# Nanobody design against an IPT/TIG domain-containing protein

The target is an IPT/TIG domain-containing protein from Pseudomonadota.

Target sequence: MKLTFSPMRQDDRLNVTRSGDTLTINGEGFDLSVVPEGATLPAEAINSAWFGGPVERIGGVLNVTLILPHGANAPQETRHPAPFTLTGDGPVSLPTYDVEPTDEY

Starting nanobody, numbered sequentially along the chain: EVQLVESGGGLVQAGGSLRLSCVASGITVEDSALAWYRQPPGNERDWVATIYKGMKIYADSVKGRFTVSRDNAKNTLYLQMNSLEPEDTATYYCWDHYRDIWGQGTLVTVSS

The predicted pose of the binder on its target:
């Protein structure tokens, strides 16, 4: 599975967990195994605001675009995120929301 | 027990229309991932369309001609087939993705 991020300043936070072809997005499961090879699931057909583009299966690999929320002081890696290849199951580590680290306290 | 029963197949002239039905029991079509497949004579079974959480996905060969839908009150999946071509001749199957259960199929023959 390959994730592409579309960065967007917003207060709502994103939590993503992967299990196979299923993404759990803020506790809501989306089973993308229903997308056959070569098919495109348009973003407007997905009942979730967290999908920023179509879901496509190309060469056996799911390509997914998610909205990446960030704060006003987000680092460059979050404002210009690179594509992210998932190789395992579990929680997905997202680019840093904001640059104000809690360790200054 | 989950059962899927297709109906509505038949002989139709090219350019015509048919609507296939798949009546489900043992599941709720609204909560399921359901698909239409077709098997042309002498060929493998090909994916046609999927409906999942109100999302509808189509094979490129049928986009703009076929529409998948459901009637939750009748627990029935539909495939509306318009502008039929001889290449659409196949046995059409309803499939439950999660349970890997197939219907018996309904034959569609499109004559030139």
């Amino acid at each position: 599975m390959k994730l592409t991020f579309s960065p967007m300043r917003q207060d709502d936070r994103l939590n993503v967990t992967r299990s196979g072809d299923t993404l759990t997005i803020n506790g809501e499961g989306f089973d993308l195994s229903v997308v056959p090879e070569g098919a495109t699931l348009p973003a407007e057909a997905i009942n979730s605001a967290w999908f920023g583009g179509p879901v496509e299966r190309i060469g056996g690999v799911l390509n997914v675009t998610l909205i990446l929320p960030h704060g006003a002081n987000a680092p460059q890696e979050t404002r210009h995120p690179a594509p992210f290849t998932l190789t395992g199951d579990g929680p997905v580590s997202l680019p840093t929301y904001d640059v104000e680290p809690t360790d200054e306290y | 027990e989950v059962q899927l029963v297709e109906s509505g197949g038949g002989l139709v002239q090219a350019g015509g229309s048919l609507r296939l039905s798949c009546v489900a029991s043992g599941i709720t079509v609204e909560d399921s991932a359901l698909a239409w497949y077709r098997q042309p004579p002498g060929n493998e079974r090909d994916w046609v369309a999927t409906i999942y959480k109100g999302m509808k996905i189509y094979a490129d060969s049928v986009k703009g001609r076929f529409t998948v839908s459901r009637d939750n009150a009748k627990n029935t999946l539909y495939l509306q087939m318009n502008s039929l071509e001889p290449e659409d001749t196949a046995t059409y199957y309803c499939w439950d993705h999660y349970r890997d259960i197939w219907g018996q199929g309904t034959l569609v023959t499109v004559s030139s």

All structures and binding outcomes here are computed predictions, not measurements.

## Around the target's Asp31

Step 1 changes the binder's threonine 28 to serine in CDR1 and methionine 55 to tryptophan in CDR2, and the pair is predicted to strengthen binding. Neither side chain at 28 makes steady contact. Met55 lies against the target's Leu41, Ala45 and Ile46, whereas Trp55 keeps Leu41 and reaches Asp31, Leu32 and Val34. Its broad ring plausibly covers this mostly hydrophobic patch better, though the edits are not separated here.

Elsewhere, the binder's Ala33 gains contact with the target's Val34, Ile57 loses it, and Lys53 gives up a hydrogen bond to the backbone of the target's Gly29. This variant becomes the template, the best design so far.

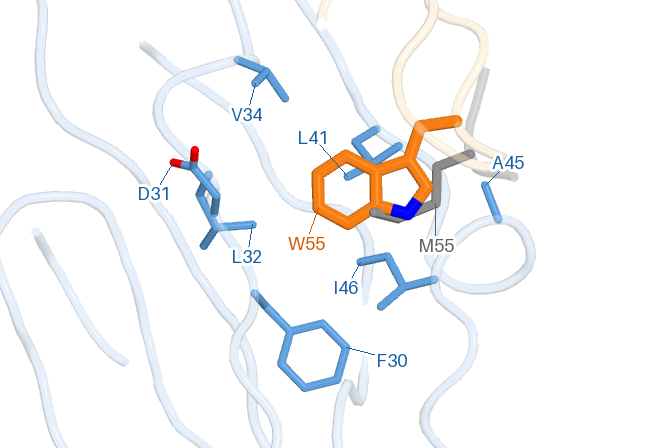
Methionine 55 to tryptophan among the target's Asp31, Leu32, Val34, Leu41, Ala45 and Ile46, with the old side chain gray, the new one orange and target residues blue. Each close-up shows one of several predicted models, with close polar atoms joined by dashes; the description keeps to bonds found in a majority of the models.

Step 2 takes tyrosine 98 to phenylalanine in CDR3, and the modelled complex binds less tightly than the template. Tyr98 rests on the target's Asp31 and hydrogen-bonds to it, while the variant cannot be placed reliably. Phenylalanine lacks only the hydroxyl, which suggests that this donor helps anchor the loop to the carboxylate. The template stays.

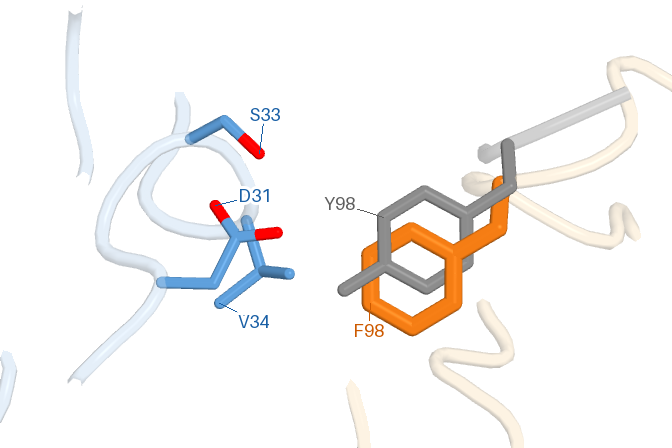
Tyrosine 98 to phenylalanine near the target's Asp31, Ser33 and Val34.

In step 3, introducing tyrosine 52 to leucine and tryptophan 55 to methionine sharply lowers predicted affinity. In the template, both CDR2 rings press on the target's Asp31 and Val34, but the variant has no dependable pose. Smaller, more flexible side chains may leave that surface poorly covered. Neither edit is kept.

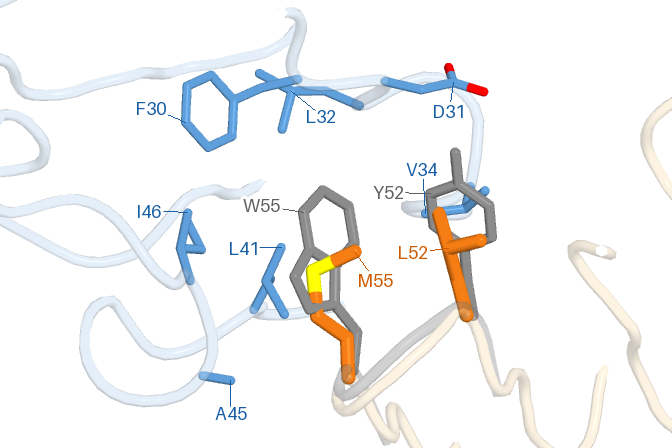
Tryptophan 55 to methionine and tyrosine 52 to leucine beside the target's Asp31, Leu32, Val34 and Leu41.

Step 4 pairs threonine 50 to isoleucine with tyrosine 98 to leucine, and is predicted to perform far worse than the template. Thr50, in CDR2, only grazes the target's Val34 and Pro36, and the variant's placement is uncertain. Leucine cannot supply Tyr98's hydrogen bond to Asp31, and isoleucine may crowd position 50, but their shares are unknown. Both are dropped.

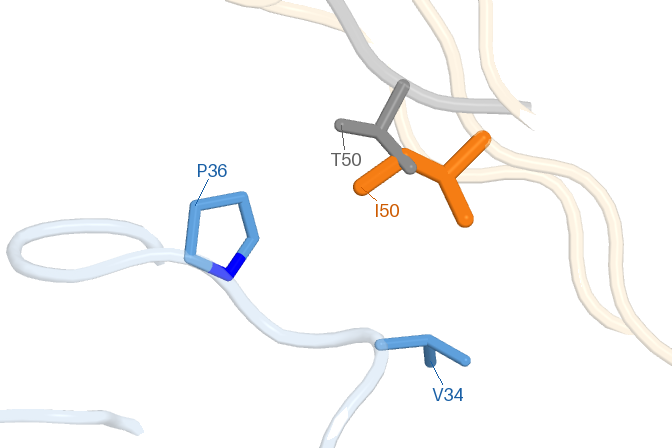
Threonine 50 to isoleucine near the target's Val34 and Pro36.

## The rim and the CDR2 face

With serine 32 to alanine in CDR1 and lysine 56 to leucine in CDR2, step 5 leaves the binder with better predicted binding. Neither position touches the target steadily, before or after. The binder's Ala33 even loses its packing on the target's Val34, and Tyr52 its packing on Asp31, so the contacts do not explain the gain. Both edits enter the template.

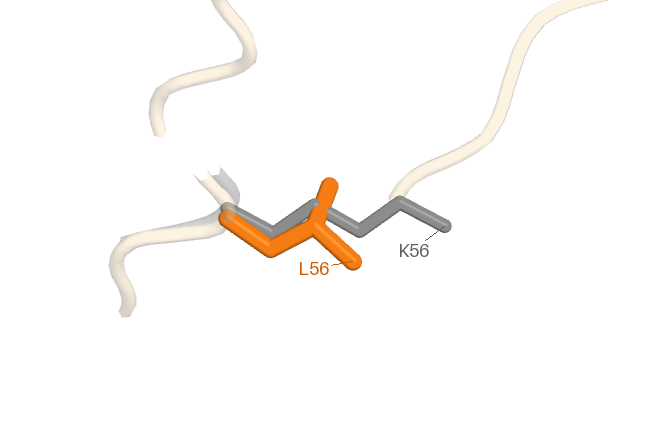
Lysine 56 to leucine, with no target residue close enough to draw.

Step 6 makes alanine 33 to aspartate in CDR1 and isoleucine 57 to valine in CDR2, and the binder is now expected to bind much less readily. Ala33 skims the target's Val34, and Ile57 sits on Val35 and Leu41. No trustworthy pose emerges for the variant. A charge beside a hydrophobic side chain and a shorter reach at 57 could each be costly. The template is unchanged.

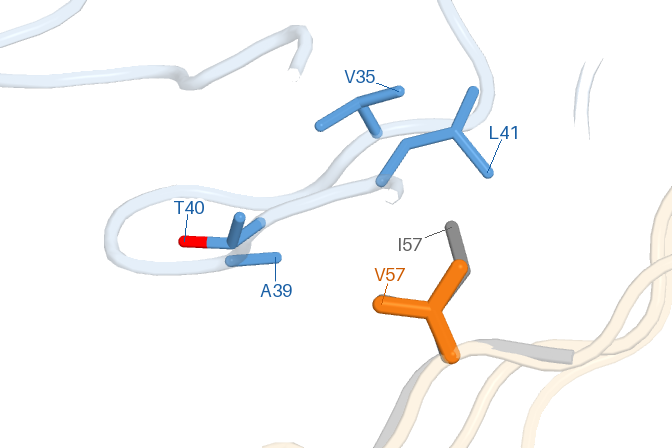
Isoleucine 57 to valine, laid onto the earlier design's pose, near the target's Val35, Ala39, Thr40 and Leu41.

In step 7, tryptophan 55 to phenylalanine with tyrosine 98 to proline is predicted to weaken binding greatly. The template's Trp55 spans the target's Asp31, Leu32, Val34, Leu41 and Ile46, while the variant's contacts are unresolved. Phenylalanine offers less surface, and proline removes the donor for Asp31 and may distort CDR3. Both are discarded.

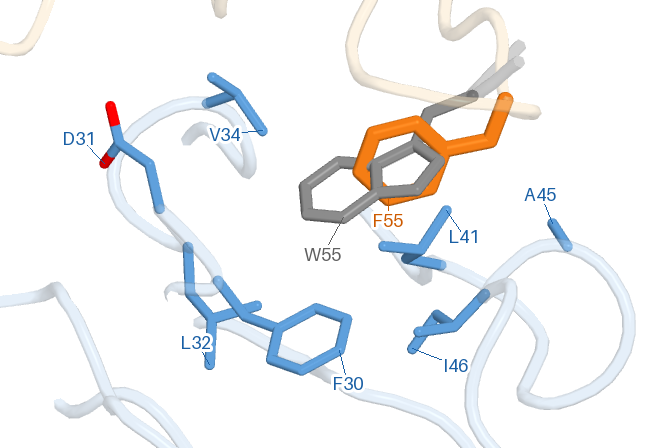
Tryptophan 55 to phenylalanine among the target's Asp31, Leu32, Val34, Leu41 and Ile46.

Step 8 combines threonine 50 to glutamate with tyrosine 52 to lysine, and the computed complex binds far less tightly than the template. Both original side chains face the target's Val34, and the variant finds no convincing position. Charged groups would probably pay to shed water against this nonpolar surface. The template stands.

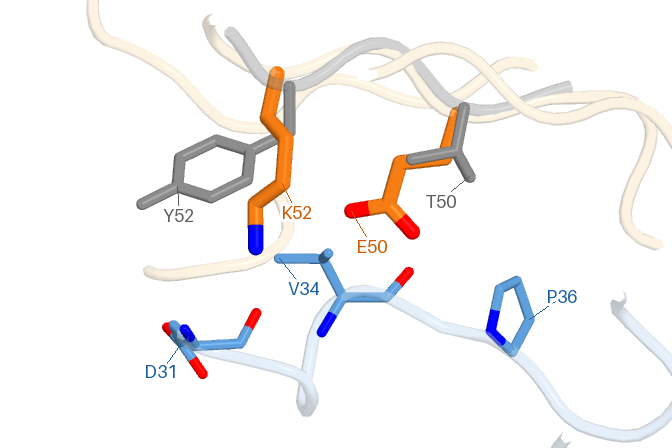
Tyrosine 52 to lysine and threonine 50 to glutamate, laid onto the earlier design's pose, near the target's Asp31, Val34 and Pro36.

## The target's Val34 to Leu41 stretch

In step 9, introducing isoleucine 57 to methionine greatly raises predicted affinity. Ile57 touches the target's Val35 and Leu41, and Met57 keeps both while adding Val34, Pro36 and Ala39. Its longer, unbranched chain seems able to follow a hydrophobic surface that isoleucine only partly covers. The binder's Trp55 also gains packing on the target's Ala45 and a hydrogen bond to that residue's backbone. This lone edit joins the template.

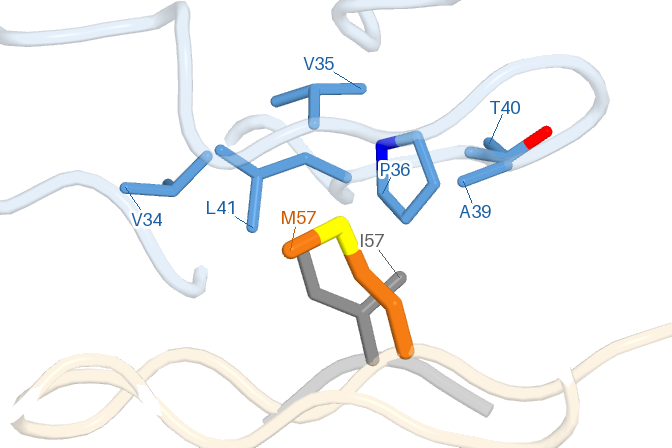
Isoleucine 57 to methionine against the target's Val34, Val35, Pro36, Ala39 and Leu41.

Step 10, glycine 54 to serine with methionine 57 to leucine, performs worse than the template in the prediction. Position 54, in CDR2, only brushes the target's Ala45 either way. Leu57 retreats to Val35 and Leu41, much like isoleucine. The lost packing is the likelier cause, suggesting that shape matters here as well as hydrophobicity. Neither edit is retained.

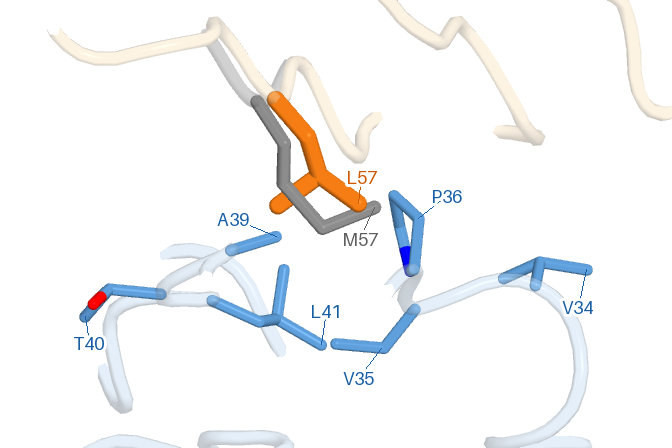
Methionine 57 to leucine beside the target's Val34, Val35, Pro36, Ala39 and Leu41.

As for step 11, threonine 50 to alanine with tyrosine 98 to histidine, the binder ends up with worse predicted binding. Ala50 settles on the target's Pro36, and the binder's Ala33 regains Val34. His98 still hydrogen-bonds to the target's Asp31 but no longer packs against it. A donor alone may therefore fall short of tyrosine, although the edit at 50 could also contribute. The template stays.

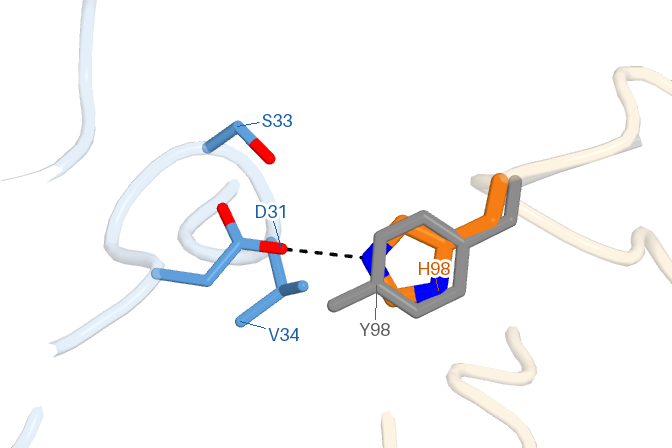
Tyrosine 98 to histidine near the target's Asp31, Ser33 and Val34.

## Around the target's Val34 and Ala45

Step 12 makes tyrosine 52 to lysine alone, and the modelled binder now binds much less readily. Lys52 still lies against the target's Val34, as Tyr52 does, so the contacts alone do not explain the drop. A flexible, charged chain is presumably a poor substitute for a flat ring there, even with the acidic Asp31 nearby. Tyr52 remains.

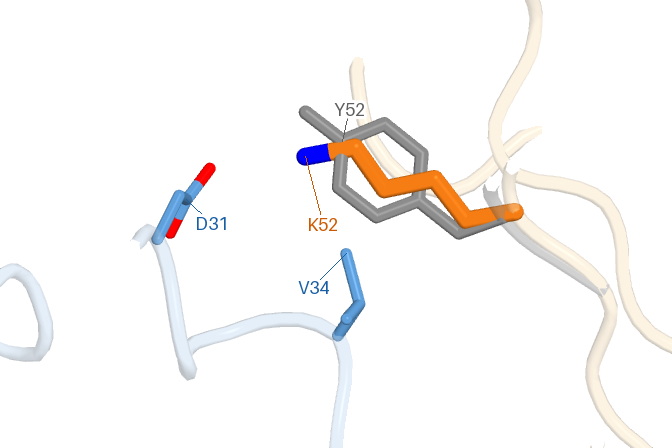
Tyrosine 52 to lysine beside the target's Asp31 and Val34.

In step 13, tryptophan 55 to phenylalanine with methionine 57 to isoleucine is predicted to weaken binding severely. The template's two residues jointly cover the target's hydrophobic surface around Val34 and Leu41, and the variant cannot be docked with confidence. Phenylalanine has no ring NH to offer the Ala45 backbone, and isoleucine reverses the edit from step 9. Neither is adopted.

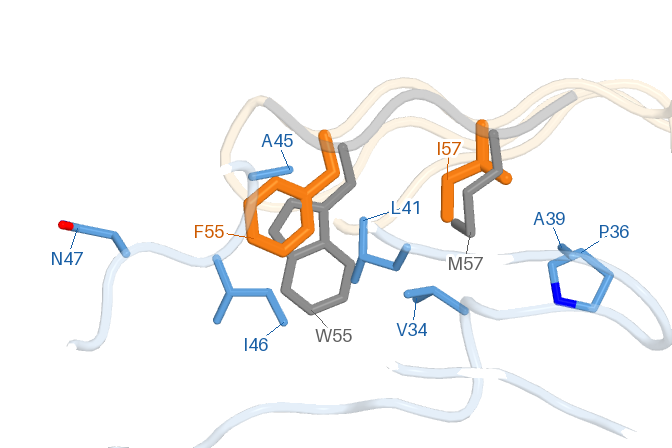
Tryptophan 55 to phenylalanine and methionine 57 to isoleucine near the target's Val34, Pro36, Ala39, Leu41, Ala45 and Ile46.

Step 14 joins tyrosine 52 to phenylalanine with glycine 54 to serine, and the predicted complex binds about as tightly as the template. Phe52 preserves the packing on the target's Val34, and Ser54 turns a glancing contact with Ala45 into a hydrogen bond to its backbone. The ring at 52 appears to matter more than its hydroxyl, though the two edits could offset each other. The template is kept.

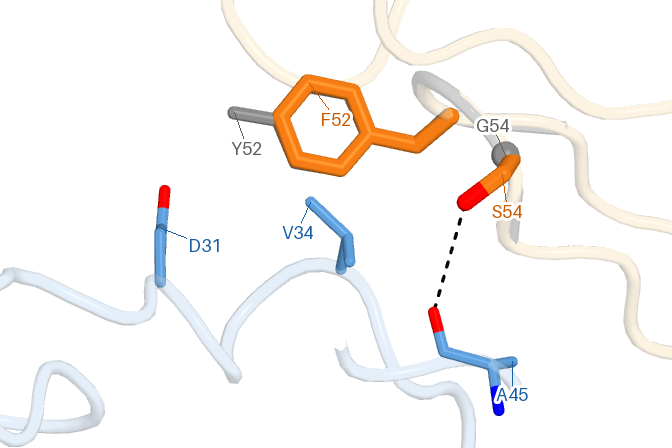
Tyrosine 52 to phenylalanine and glycine 54 to serine beside the target's Asp31, Val34 and Ala45.

In step 15, introducing tyrosine 52 to histidine and histidine 97 to phenylalanine lowers predicted affinity steeply. The template's His97, in CDR3, hydrogen-bonds to the target's Ser33 and packs on Ser33 and Val34. The variant's pose is unreliable. Phenylalanine cannot make that bond, and histidine puts a smaller, more polar ring at 52, so either may be responsible. Both are set aside.

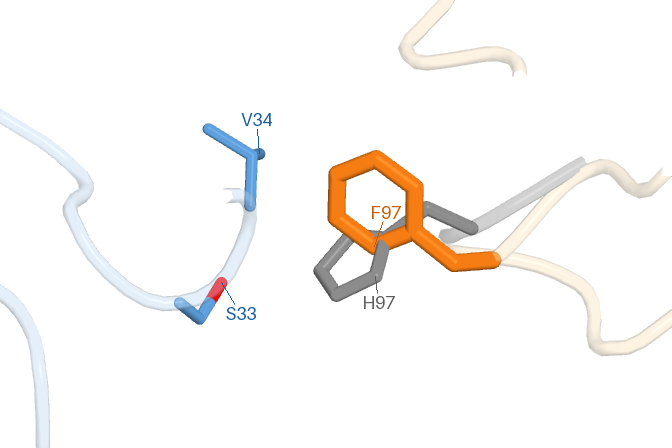
Histidine 97 to phenylalanine, laid onto the earlier design's pose, near the target's Ser33 and Val34.

Step 16, threonine 50 to isoleucine with tyrosine 52 to aspartate, is computed to perform far worse than the template. No clear binding mode emerges. Aspartate removes the ring from the target's Val34 and brings a negative charge near Asp31, which may repel it. As in step 4, the effect of Ile50 cannot be separated from its partner's. The template holds.

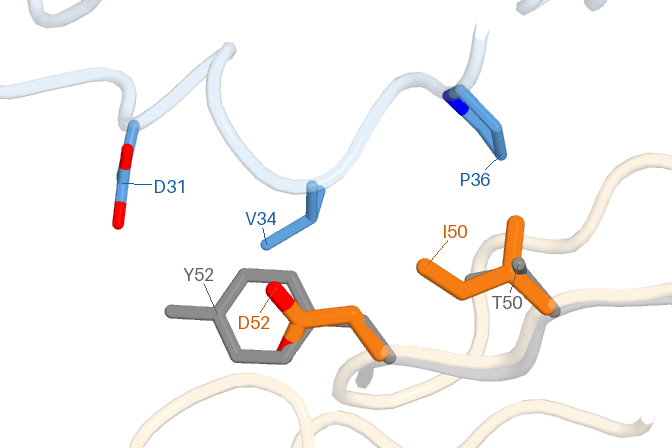
Threonine 50 to isoleucine and tyrosine 52 to aspartate, laid onto the earlier design's pose, near the target's Asp31, Val34 and Pro36.

With tryptophan 55 to methionine alone, step 17 leaves the binder with far worse predicted binding. Trp55 stretches from the target's Asp31 to Ile46 and bonds to the Ala45 backbone, while the variant lacks a credible pose. This isolates tryptophan's value in the current template, probably a combination of broad packing and its NH donor. Trp55 stays.

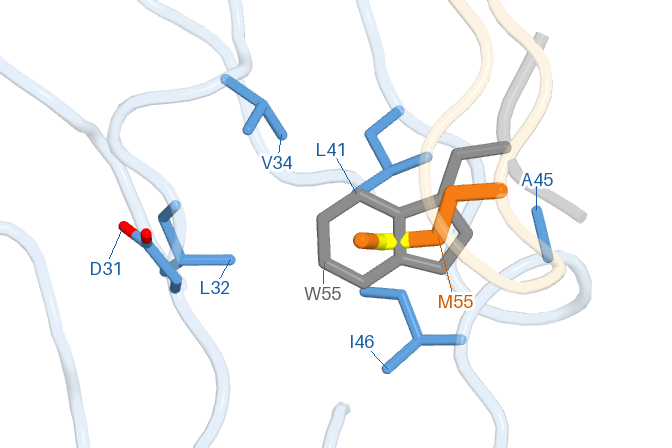
Tryptophan 55 to methionine among the target's Asp31, Leu32, Val34, Leu41, Ala45 and Ile46.

Step 18 makes tyrosine 52 to isoleucine and tryptophan 55 to phenylalanine, and the binder is now predicted to bind much less readily. Both original rings meet the target's Val34, and the variant's position is again in doubt. Smaller hydrophobic side chains apparently cannot replace the pair, and the hydrogen bond from 55 is no longer possible. Neither edit is carried forward.

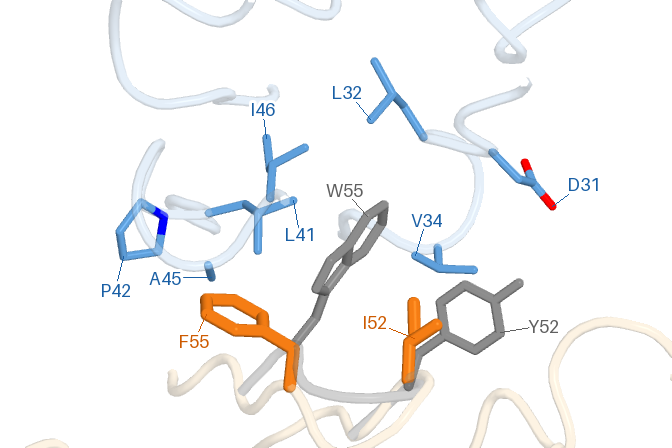
Tryptophan 55 to phenylalanine and tyrosine 52 to isoleucine, laid onto the earlier design's pose, near the target's Asp31, Leu32, Val34, Leu41 and Ala45.

## The complete interface

The best design is the template from step 9, carrying Ser28, Ala32, Trp55, Leu56 and Met57. It is predicted to bind far better than the starting nanobody, with moderate confidence in the modelled interface.

Final sequence: EVQLVESGGGLVQAGGSLRLSCVASGISVEDAALAWYRQPPGNERDWVATIYKGWLMYADSVKGRFTVSRDNAKNTLYLQMNSLEPEDTATYYCWDHYRDIWGQGTLVTVSS

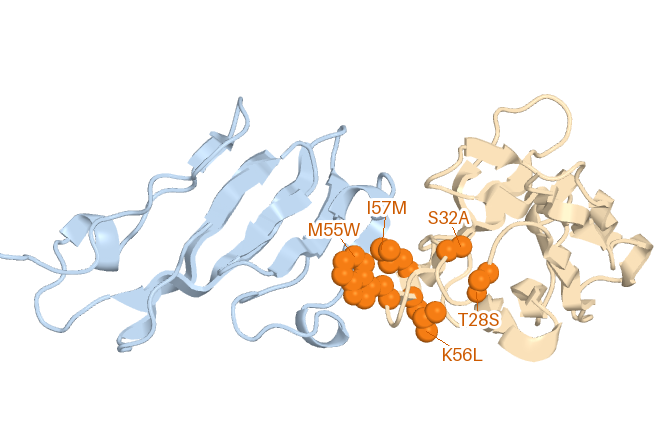
The whole final complex, with the target pale blue, the binder pale orange and side chains that differ from the start as orange spheres.

The predictions favor broad hydrophobic coverage from the binder's CDR2. Tryptophan at 55 spans the target's Leu32, Val34, Leu41 and Ile46 and hydrogen-bonds to the Ala45 backbone. Methionine at 57 follows Val34, Val35, Pro36, Ala39 and Leu41. Position 52 suits tyrosine, or probably phenylalanine, against Val34. The framework's Trp47, never varied, rests on the target's Pro36 and Ala39.

In CDR3, the predictions favor rings that also hydrogen-bond: Tyr98 for the target's Asp31 and, on less direct evidence, His97 for Ser33. They disfavor smaller side chains at 55, branched ones at 57, charge facing the target's Val34, and loss of the hydroxyl at 98.